# Substitutions in a minibinder against a halobacterial DUF2795 protein

The target was a DUF2795 domain-containing protein from Halobacteria, possibly a single domain of the full protein.

Target sequence: MEKTIKLSRVESVLEDLSYPLTRHDAAAALDGVTVLMADGNADLGEMVRNCLPSEFADATDLYYELNNAMPIEAVGEPRQSDGDA

Its site combined a helical surface running from Thr60 to Val75 with the segments Lys6 to Ser8 and Leu36 to Asp39. A 71-residue minibinder addressed it mainly through two helices.

Starting binder: SLEQIREVIEFLYNGAKLLKEKASSIDPAVVKERARNALAFLDSLVARHPASEEGMRMYEEAKAILEEILQ

Folding the sequences together gives this model.
Amino acid sequence: MEKTIKLSRVESVLEDLSYPLTRHDAAAALDGVTVLMADGNADLGEMVRNCLPSEFADATDLYYELNNAMPIEAVGEPRQSDGDA
Amino acid sequence: SLEQIREVIEFLYNGAKLLKEKASSIDPAVVKERARNALAFLDSLVARHPASEEGMRMYEEAKAILEEILQ
């Protein structure tokens, strides 16, 4: 899947995947899908690789995890992130 | 672009709603950490980018949800 999409399209893109889905397989399926952001673009596959869970039960679960991952990456948490654990 | 900014605000608004809905089933410390991170990103985004009237309303709604989670 090689496309540039708006953030509003992310949810529908995730719904097209087959669940349950491992983080590795989700990242591979979404690799090269570029999401338009206010400050530039992001790769959906890379965003998935930054998620903490190793698998996702459904599209809502993955969407929720992407939402949690995006603010952490953008803010750059030096000592409070799960990376310190 | 005002449309891109609104879409990011909407994404965070949807995330705030999901976080609030899931709050009772998640460790309170994790919920607050996620809410704090989301609020920091949201405030930074709006501080750096103009938003439409609709975008600002959604920003205020998302912020209110996140602040309620934080106390």

Every structure here was computed, and every statement about binding was inferred from those models rather than measured. Each step made substitutions in the parent, the best binder up to that point, and they were carried forward only where stated.

## The central helical surface and its edges

Step 1 made L19M+R34L. Binder Leu19 had rested on target Tyr64, while binder Arg34 hydrogen-bonded to that tyrosine and contacted target Asn68. Predicted binding was essentially unchanged. The methionine only grazed both target residues, and the new leucine kept just the asparagine contact, suggesting that the hydrogen bond was dispensable.

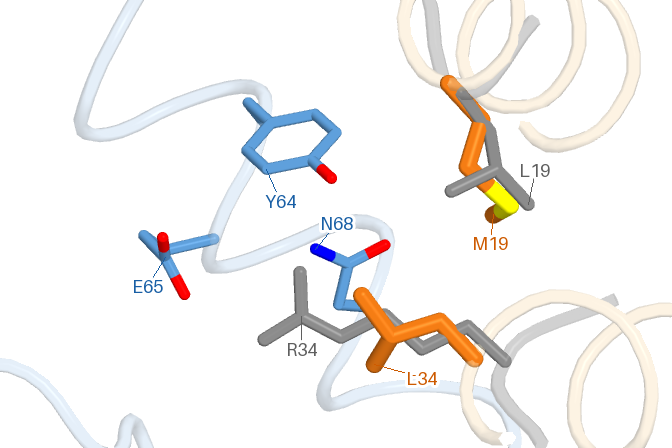
L19M+R34L near target Tyr64, Glu65 and Asn68, with old side chains gray, new ones orange and target residues blue. Each close-up shows one of several predicted models, with close polar atoms joined by dashes; only those that persist from model to model count as bonds in the text.

In step 2, E7Q+F11I altered the first helix. Binder Glu7 had contacted target Lys6 and hydrogen-bonded to the backbone of target Leu7 and Ser8. Binder Phe11 had nestled among target Leu7, Tyr63, Asn67 and Met70, with a backbone hydrogen bond to the asparagine. Predicted binding was greatly reduced, and no reliable pose emerged. Loss of the charge, the broad ring or both may have been responsible.

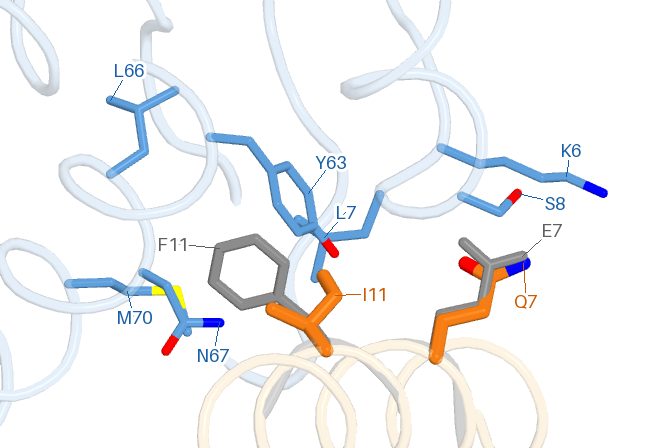
E7Q+F11I laid onto the parent's pose, near target Lys6, Leu7, Ser8, Tyr63 and Met70.

Step 3, K22F+H49T, replaced binder Lys22, which lay against target Tyr64, and the binder loop residue His49, which hydrogen-bonded to target Asp39. The variant was a comparable predicted binder. The phenylalanine reached target Thr60 and Tyr64, whereas the threonine made no lasting contact. Both effects may have been small, or they may have cancelled.

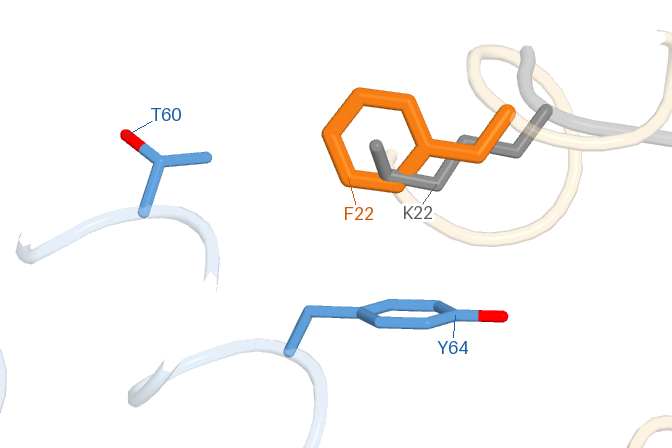
K22F beside target Thr60 and Tyr64.

Step 4 paired F11V+N37E, changing the central ring and binder Asn37, which had brushed target Pro71, Ile72 and Val75 from the second helix. The pair was predicted to diminish binding sharply. The binder could not be placed reliably. Valine was plausibly too small for the ring's pocket, and glutamate may have suited its nonpolar surroundings poorly.

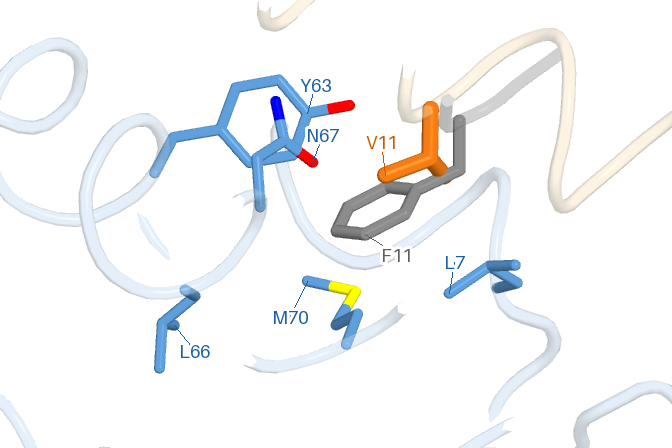
F11V among target Leu7, Tyr63, Leu66, Asn67 and Met70.

R34W+N37F, in step 5, replaced the binder arginine beside target Tyr64 and Asn68 and the binder asparagine near target Pro71. This was a much poorer predicted binder. With no dependable pose, crowding by two bulky rings on neighboring helical turns was only a possible explanation.

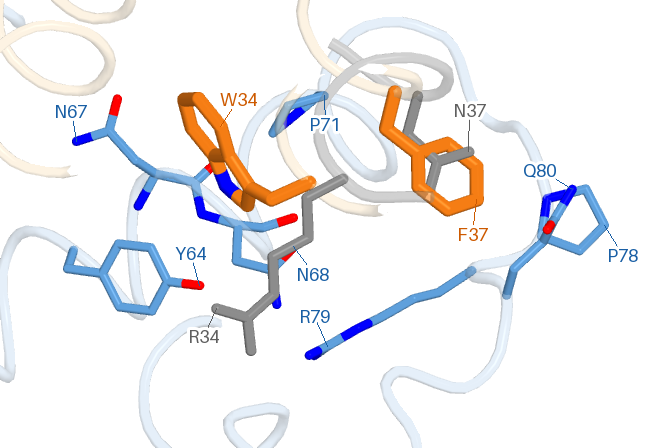
R34W+N37F with target residues including Tyr64, Asn67, Asn68 and Pro71.

Step 6 introduced L12Y+A47E. Binder Leu12 had touched target Met70, and binder Ala47 had no consistent partner. Predicted binding stayed about level. The tyrosine met target Pro71 instead, the glutamate remained unengaged, and binder Phe41 lost contact with target Met70, apparently an even exchange.

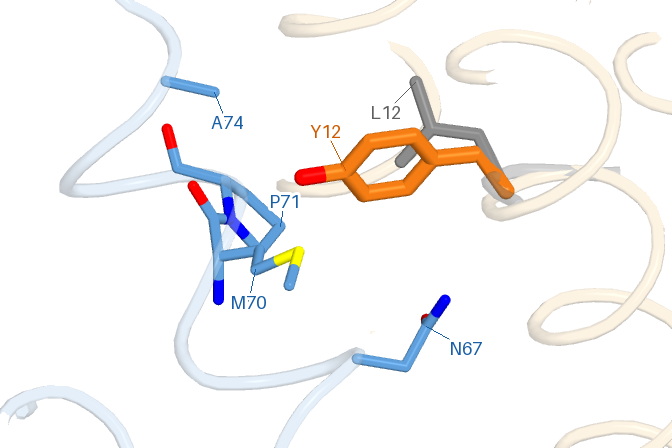
L12Y near target Asn67, Met70, Pro71 and Ala74.

In step 7, G15L+F41G changed binder Gly15, which skimmed target Asn67, and binder Phe41, which covered target Met70, Pro71, Ala74 and Val75. Predicted binding was reduced, and the pose became uncertain. Removing the ring probably uncovered a hydrophobic patch, although leucine may also have been cramped in the glycine's place.

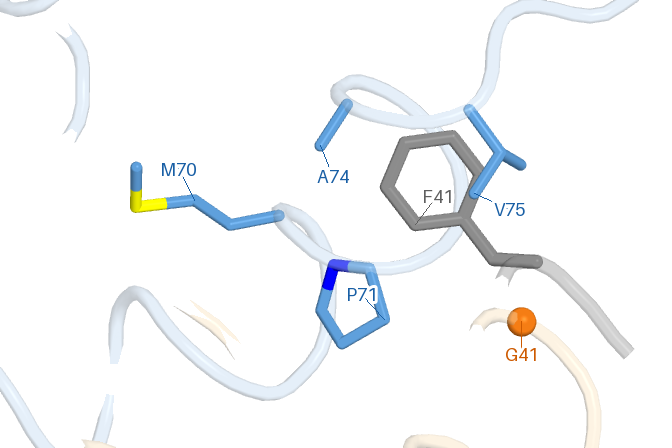
F41G opposite target Met70, Pro71, Ala74 and Val75.

Step 8, L12I+R34V, exchanged the binder leucine on target Met70 and the binder arginine bonded to target Tyr64. A far poorer predicted binder resulted, without a trustworthy pose to explain it. Both positions had tolerated other residues, so the fault may have lain with beta-branched side chains, which fit helices less readily.

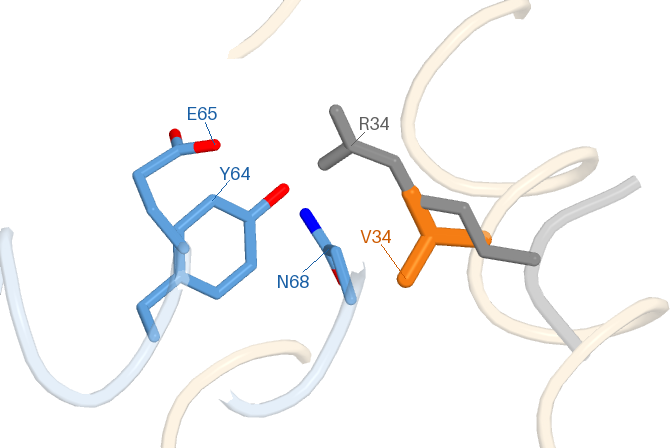
R34V beside target Tyr64, Glu65 and Asn68.

## The strand and the flanks of the site

Step 9 made Q4L+I5T near the binder's amino terminus. Binder Gln4 had lightly touched target Leu36 and Met37, as binder Ile5 had target Ala38. Predicted binding was greatly improved, and the variant became the parent. The leucine settled against both strand residues, the threonine remained marginal, and binder His49 fitted more closely against target Asp39. Better hydrophobic burial at the strand was the likeliest reason, though neither substitution was tested alone.

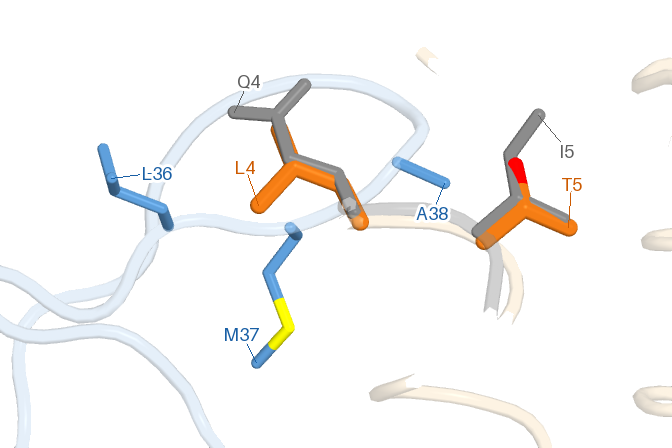
Q4L+I5T beside target Leu36, Met37 and Ala38.

In step 10, K22R+N37I replaced the binder lysine on target Tyr64 and the binder asparagine that grazed target Pro71 and Ile72. The pair was predicted to boost binding and was carried forward in the new parent. The arginine kept the tyrosine contact and added a salt bridge to target Asp61, while the isoleucine sat firmly on target Pro71 and Ile72. Charge pairing and nonpolar contact could each have contributed.

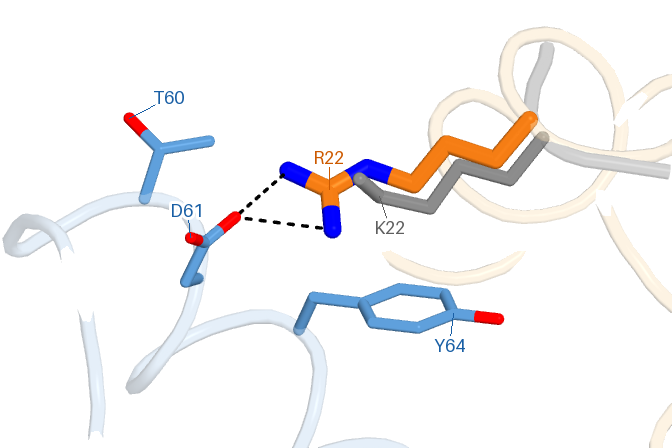
K22R with target Thr60, Asp61 and Tyr64.

## The aromatic contacts and their polar neighbors

Step 11 tested E7N+F11H. In this parent, binder Glu7 also hydrogen-bonded to the side chain of target Ser8, and binder Phe11 also reached target Leu66. Predicted binding was strongly reduced, with no well-defined pose. Asparagine may have been too short to keep the hydrogen bonds, and histidine too polar for the pocket.

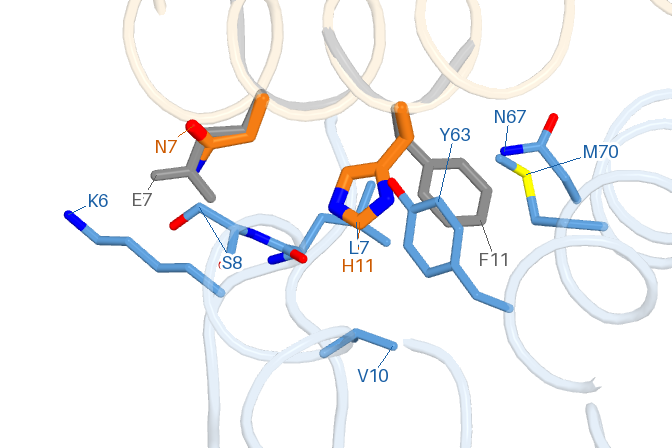
E7N+F11H laid onto the parent's pose, near target Lys6, Leu7, Ser8, Tyr63 and Met70.

F11G+L12M, in step 12, changed the central ring and binder Leu12, now only loosely touching target Asn67, Met70 and Pro71. The variant was a much poorer predicted binder. Its pose shifted, the glycine scarcely met the target, and the binder lost the contacts of its Glu3 and Glu7 with target Lys6 and of its Leu4 with target Leu36. Gains elsewhere, including the methionine's fit against target Met70 and Pro71, apparently could not offset the vacated pocket.

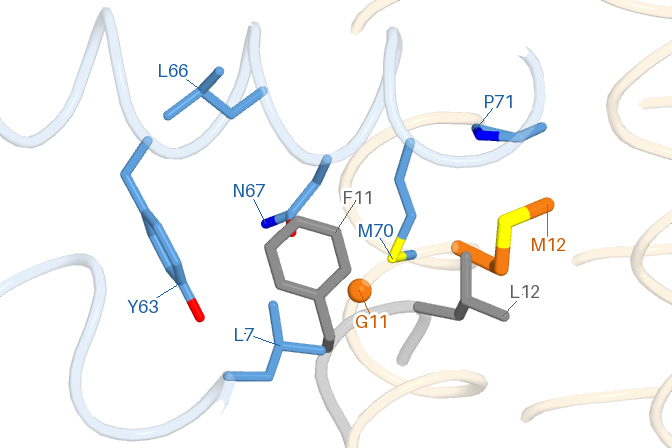
F11G+L12M among target Leu7, Tyr63, Leu66, Asn67, Met70 and Pro71.

Step 13, F11G+L19H, combined the same ring removal with a change to the binder leucine on target Tyr64. It was predicted to diminish binding severely and gave no reliable placement. The glycine shared with the previous step was the likelier cause.

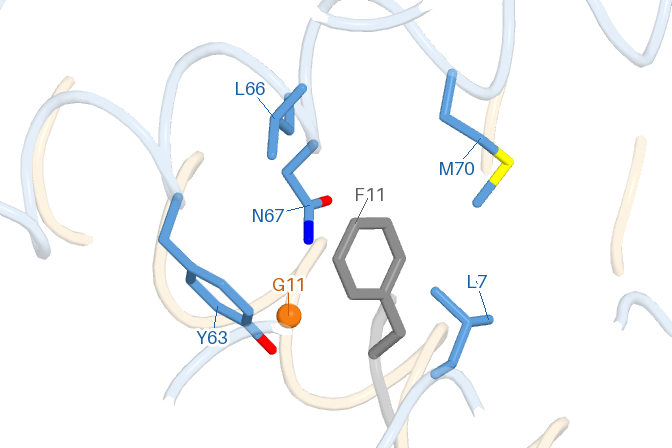
F11G laid onto the parent's pose, among target Leu7, Tyr63, Leu66, Asn67 and Met70.

Step 14 made F41V+H49L. Binder Phe41 had spanned target Met70, Pro71, Ala74 and Val75, while binder His49 adjoined target Ala38 and hydrogen-bonded to target Asp39. The result was a poorer predicted binder. In a shifted pose, the valine touched target Ile72 and Val75, the leucine kept only target Ala38, and binder Ile37 lost its hold on target Pro71 and Ile72. Thinner coverage of the hydrophobic patch seemed the better explanation, since step 3 had tolerated losing the histidine.

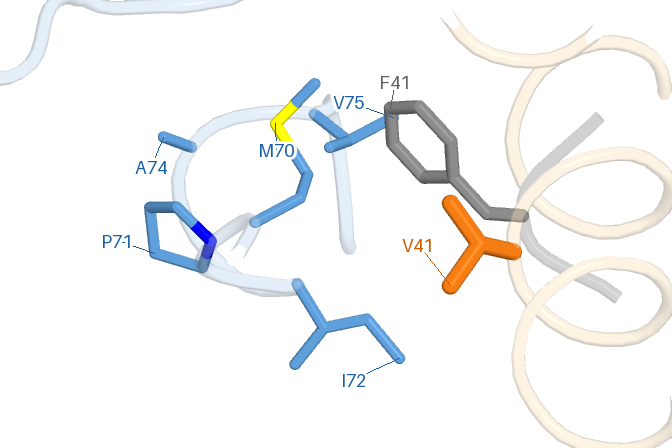
F41V opposite target Met70, Pro71, Ile72, Ala74 and Val75.

In step 15, F11R+R34H replaced the binder's central ring and its arginine beside target Tyr64 and Asn68. Predicted binding was greatly reduced. No convincing pose was obtained, but burying a charge among target Leu7, Leu66 and Met70 would probably have been costly.

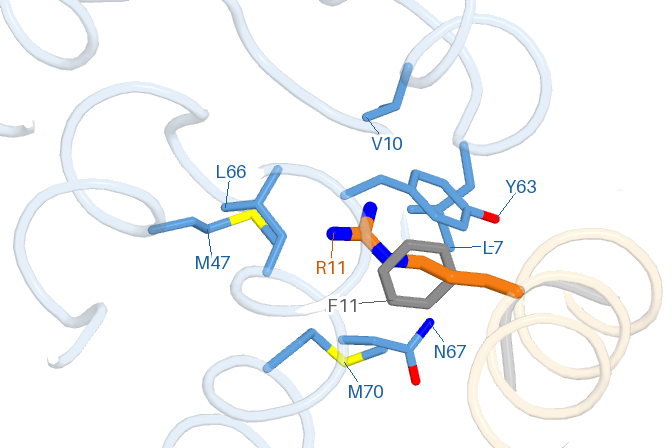
F11R laid onto the parent's pose, near target Leu7, Tyr63, Leu66, Asn67 and Met70.

Step 16, E7I+R22K, changed the binder glutamate bonded to target Leu7 and Ser8 and the binder arginine paired with target Asp61. This gave a far poorer predicted binder. The isoleucine still touched target Lys6, Leu7 and Ser8 but offered no hydrogen bonds, and the lysine kept target Tyr64 without the salt bridge. Binder Phe11 also lost its backbone hydrogen bond to target Asn67. Nonpolar contact apparently could not replace these polar links.

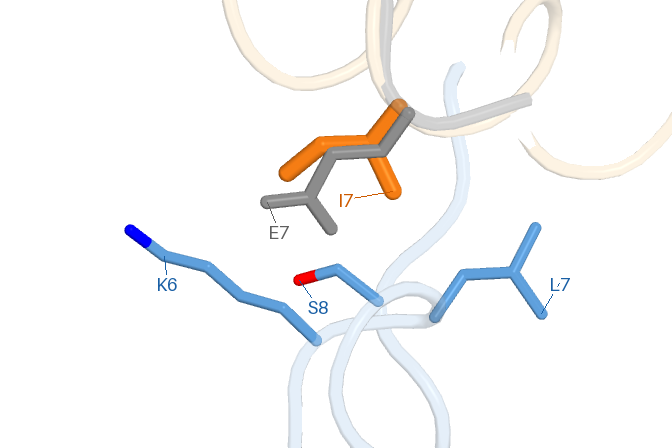
E7I against target Lys6, Leu7 and Ser8.

Step 17 introduced L19I+F41Y at the binder leucine on target Tyr64 and the binder ring over the patch around target Pro71. Predicted binding was about the same. The isoleucine only brushed target Tyr64 and Asn68, while the tyrosine kept all of the phenylalanine's partners, suggesting that either ring served.

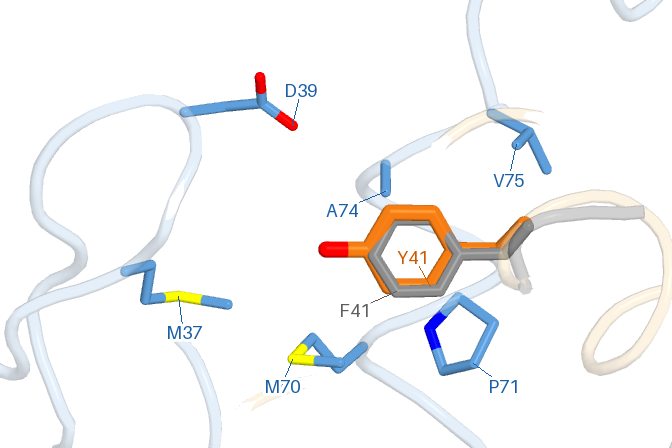
F41Y with target Met37, Asp39, Met70, Pro71, Ala74 and Val75.

In step 18, F11N+L19I joined that leucine substitution to a change of the binder ring lodged beside target Leu7 and Tyr63. The pair was predicted to diminish binding greatly, leaving the pose unresolved. Because L19I had just been tolerated, the small, polar asparagine was the probable cause.

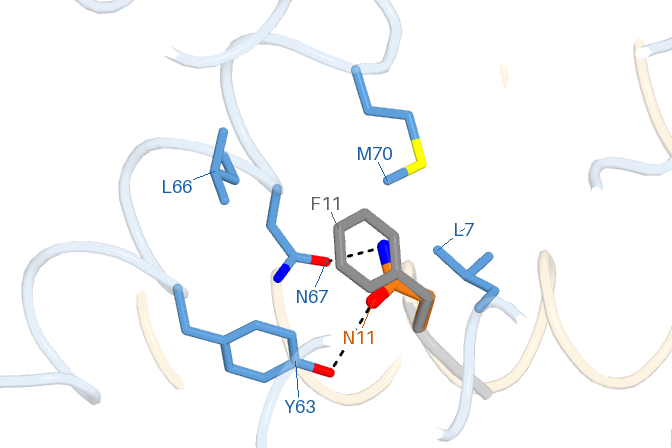
F11N among target Leu7, Tyr63, Leu66, Asn67 and Met70.

## The interface as a whole

The best design overall came from step 10 and carried Q4L+I5T+K22R+N37I. It was a far better predicted binder than the start, with a confidently modelled interface.

Final binder: SLELTREVIEFLYNGAKLLKERASSIDPAVVKERARIALAFLDSLVARHPASEEGMRMYEEAKAILEEILQ

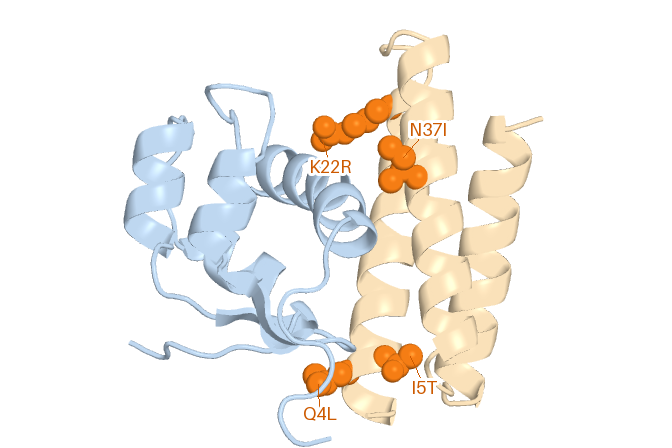
The final complex, with the target pale blue, the binder pale orange and the side chains of Q4L+I5T+K22R+N37I as orange spheres.

The predictions favored phenylalanine at binder position 11, filling the pocket of target Leu7, Tyr63, Leu66, Asn67 and Met70. Every variant lacking it fared far worse, although each carried a second substitution. They also favored binder Glu7 for hydrogen bonds to target Leu7 and Ser8, and phenylalanine or tyrosine at binder position 41 over the patch around target Pro71.

Around this core, the preferred pairs of substitutions placed binder Leu4 on the target strand, binder Ile37 on target Pro71 and Ile72, and binder Arg22 beside target Asp61. Binder positions 12, 19, 34, 47 and 49 tolerated some change. The predictions disfavored variants with small, aliphatic, polar or charged residues at binder position 11, uncharged residues at 7 or small residues at 41, as well as paired aromatics at 34 and 37 and paired beta-branched residues at 12 and 34.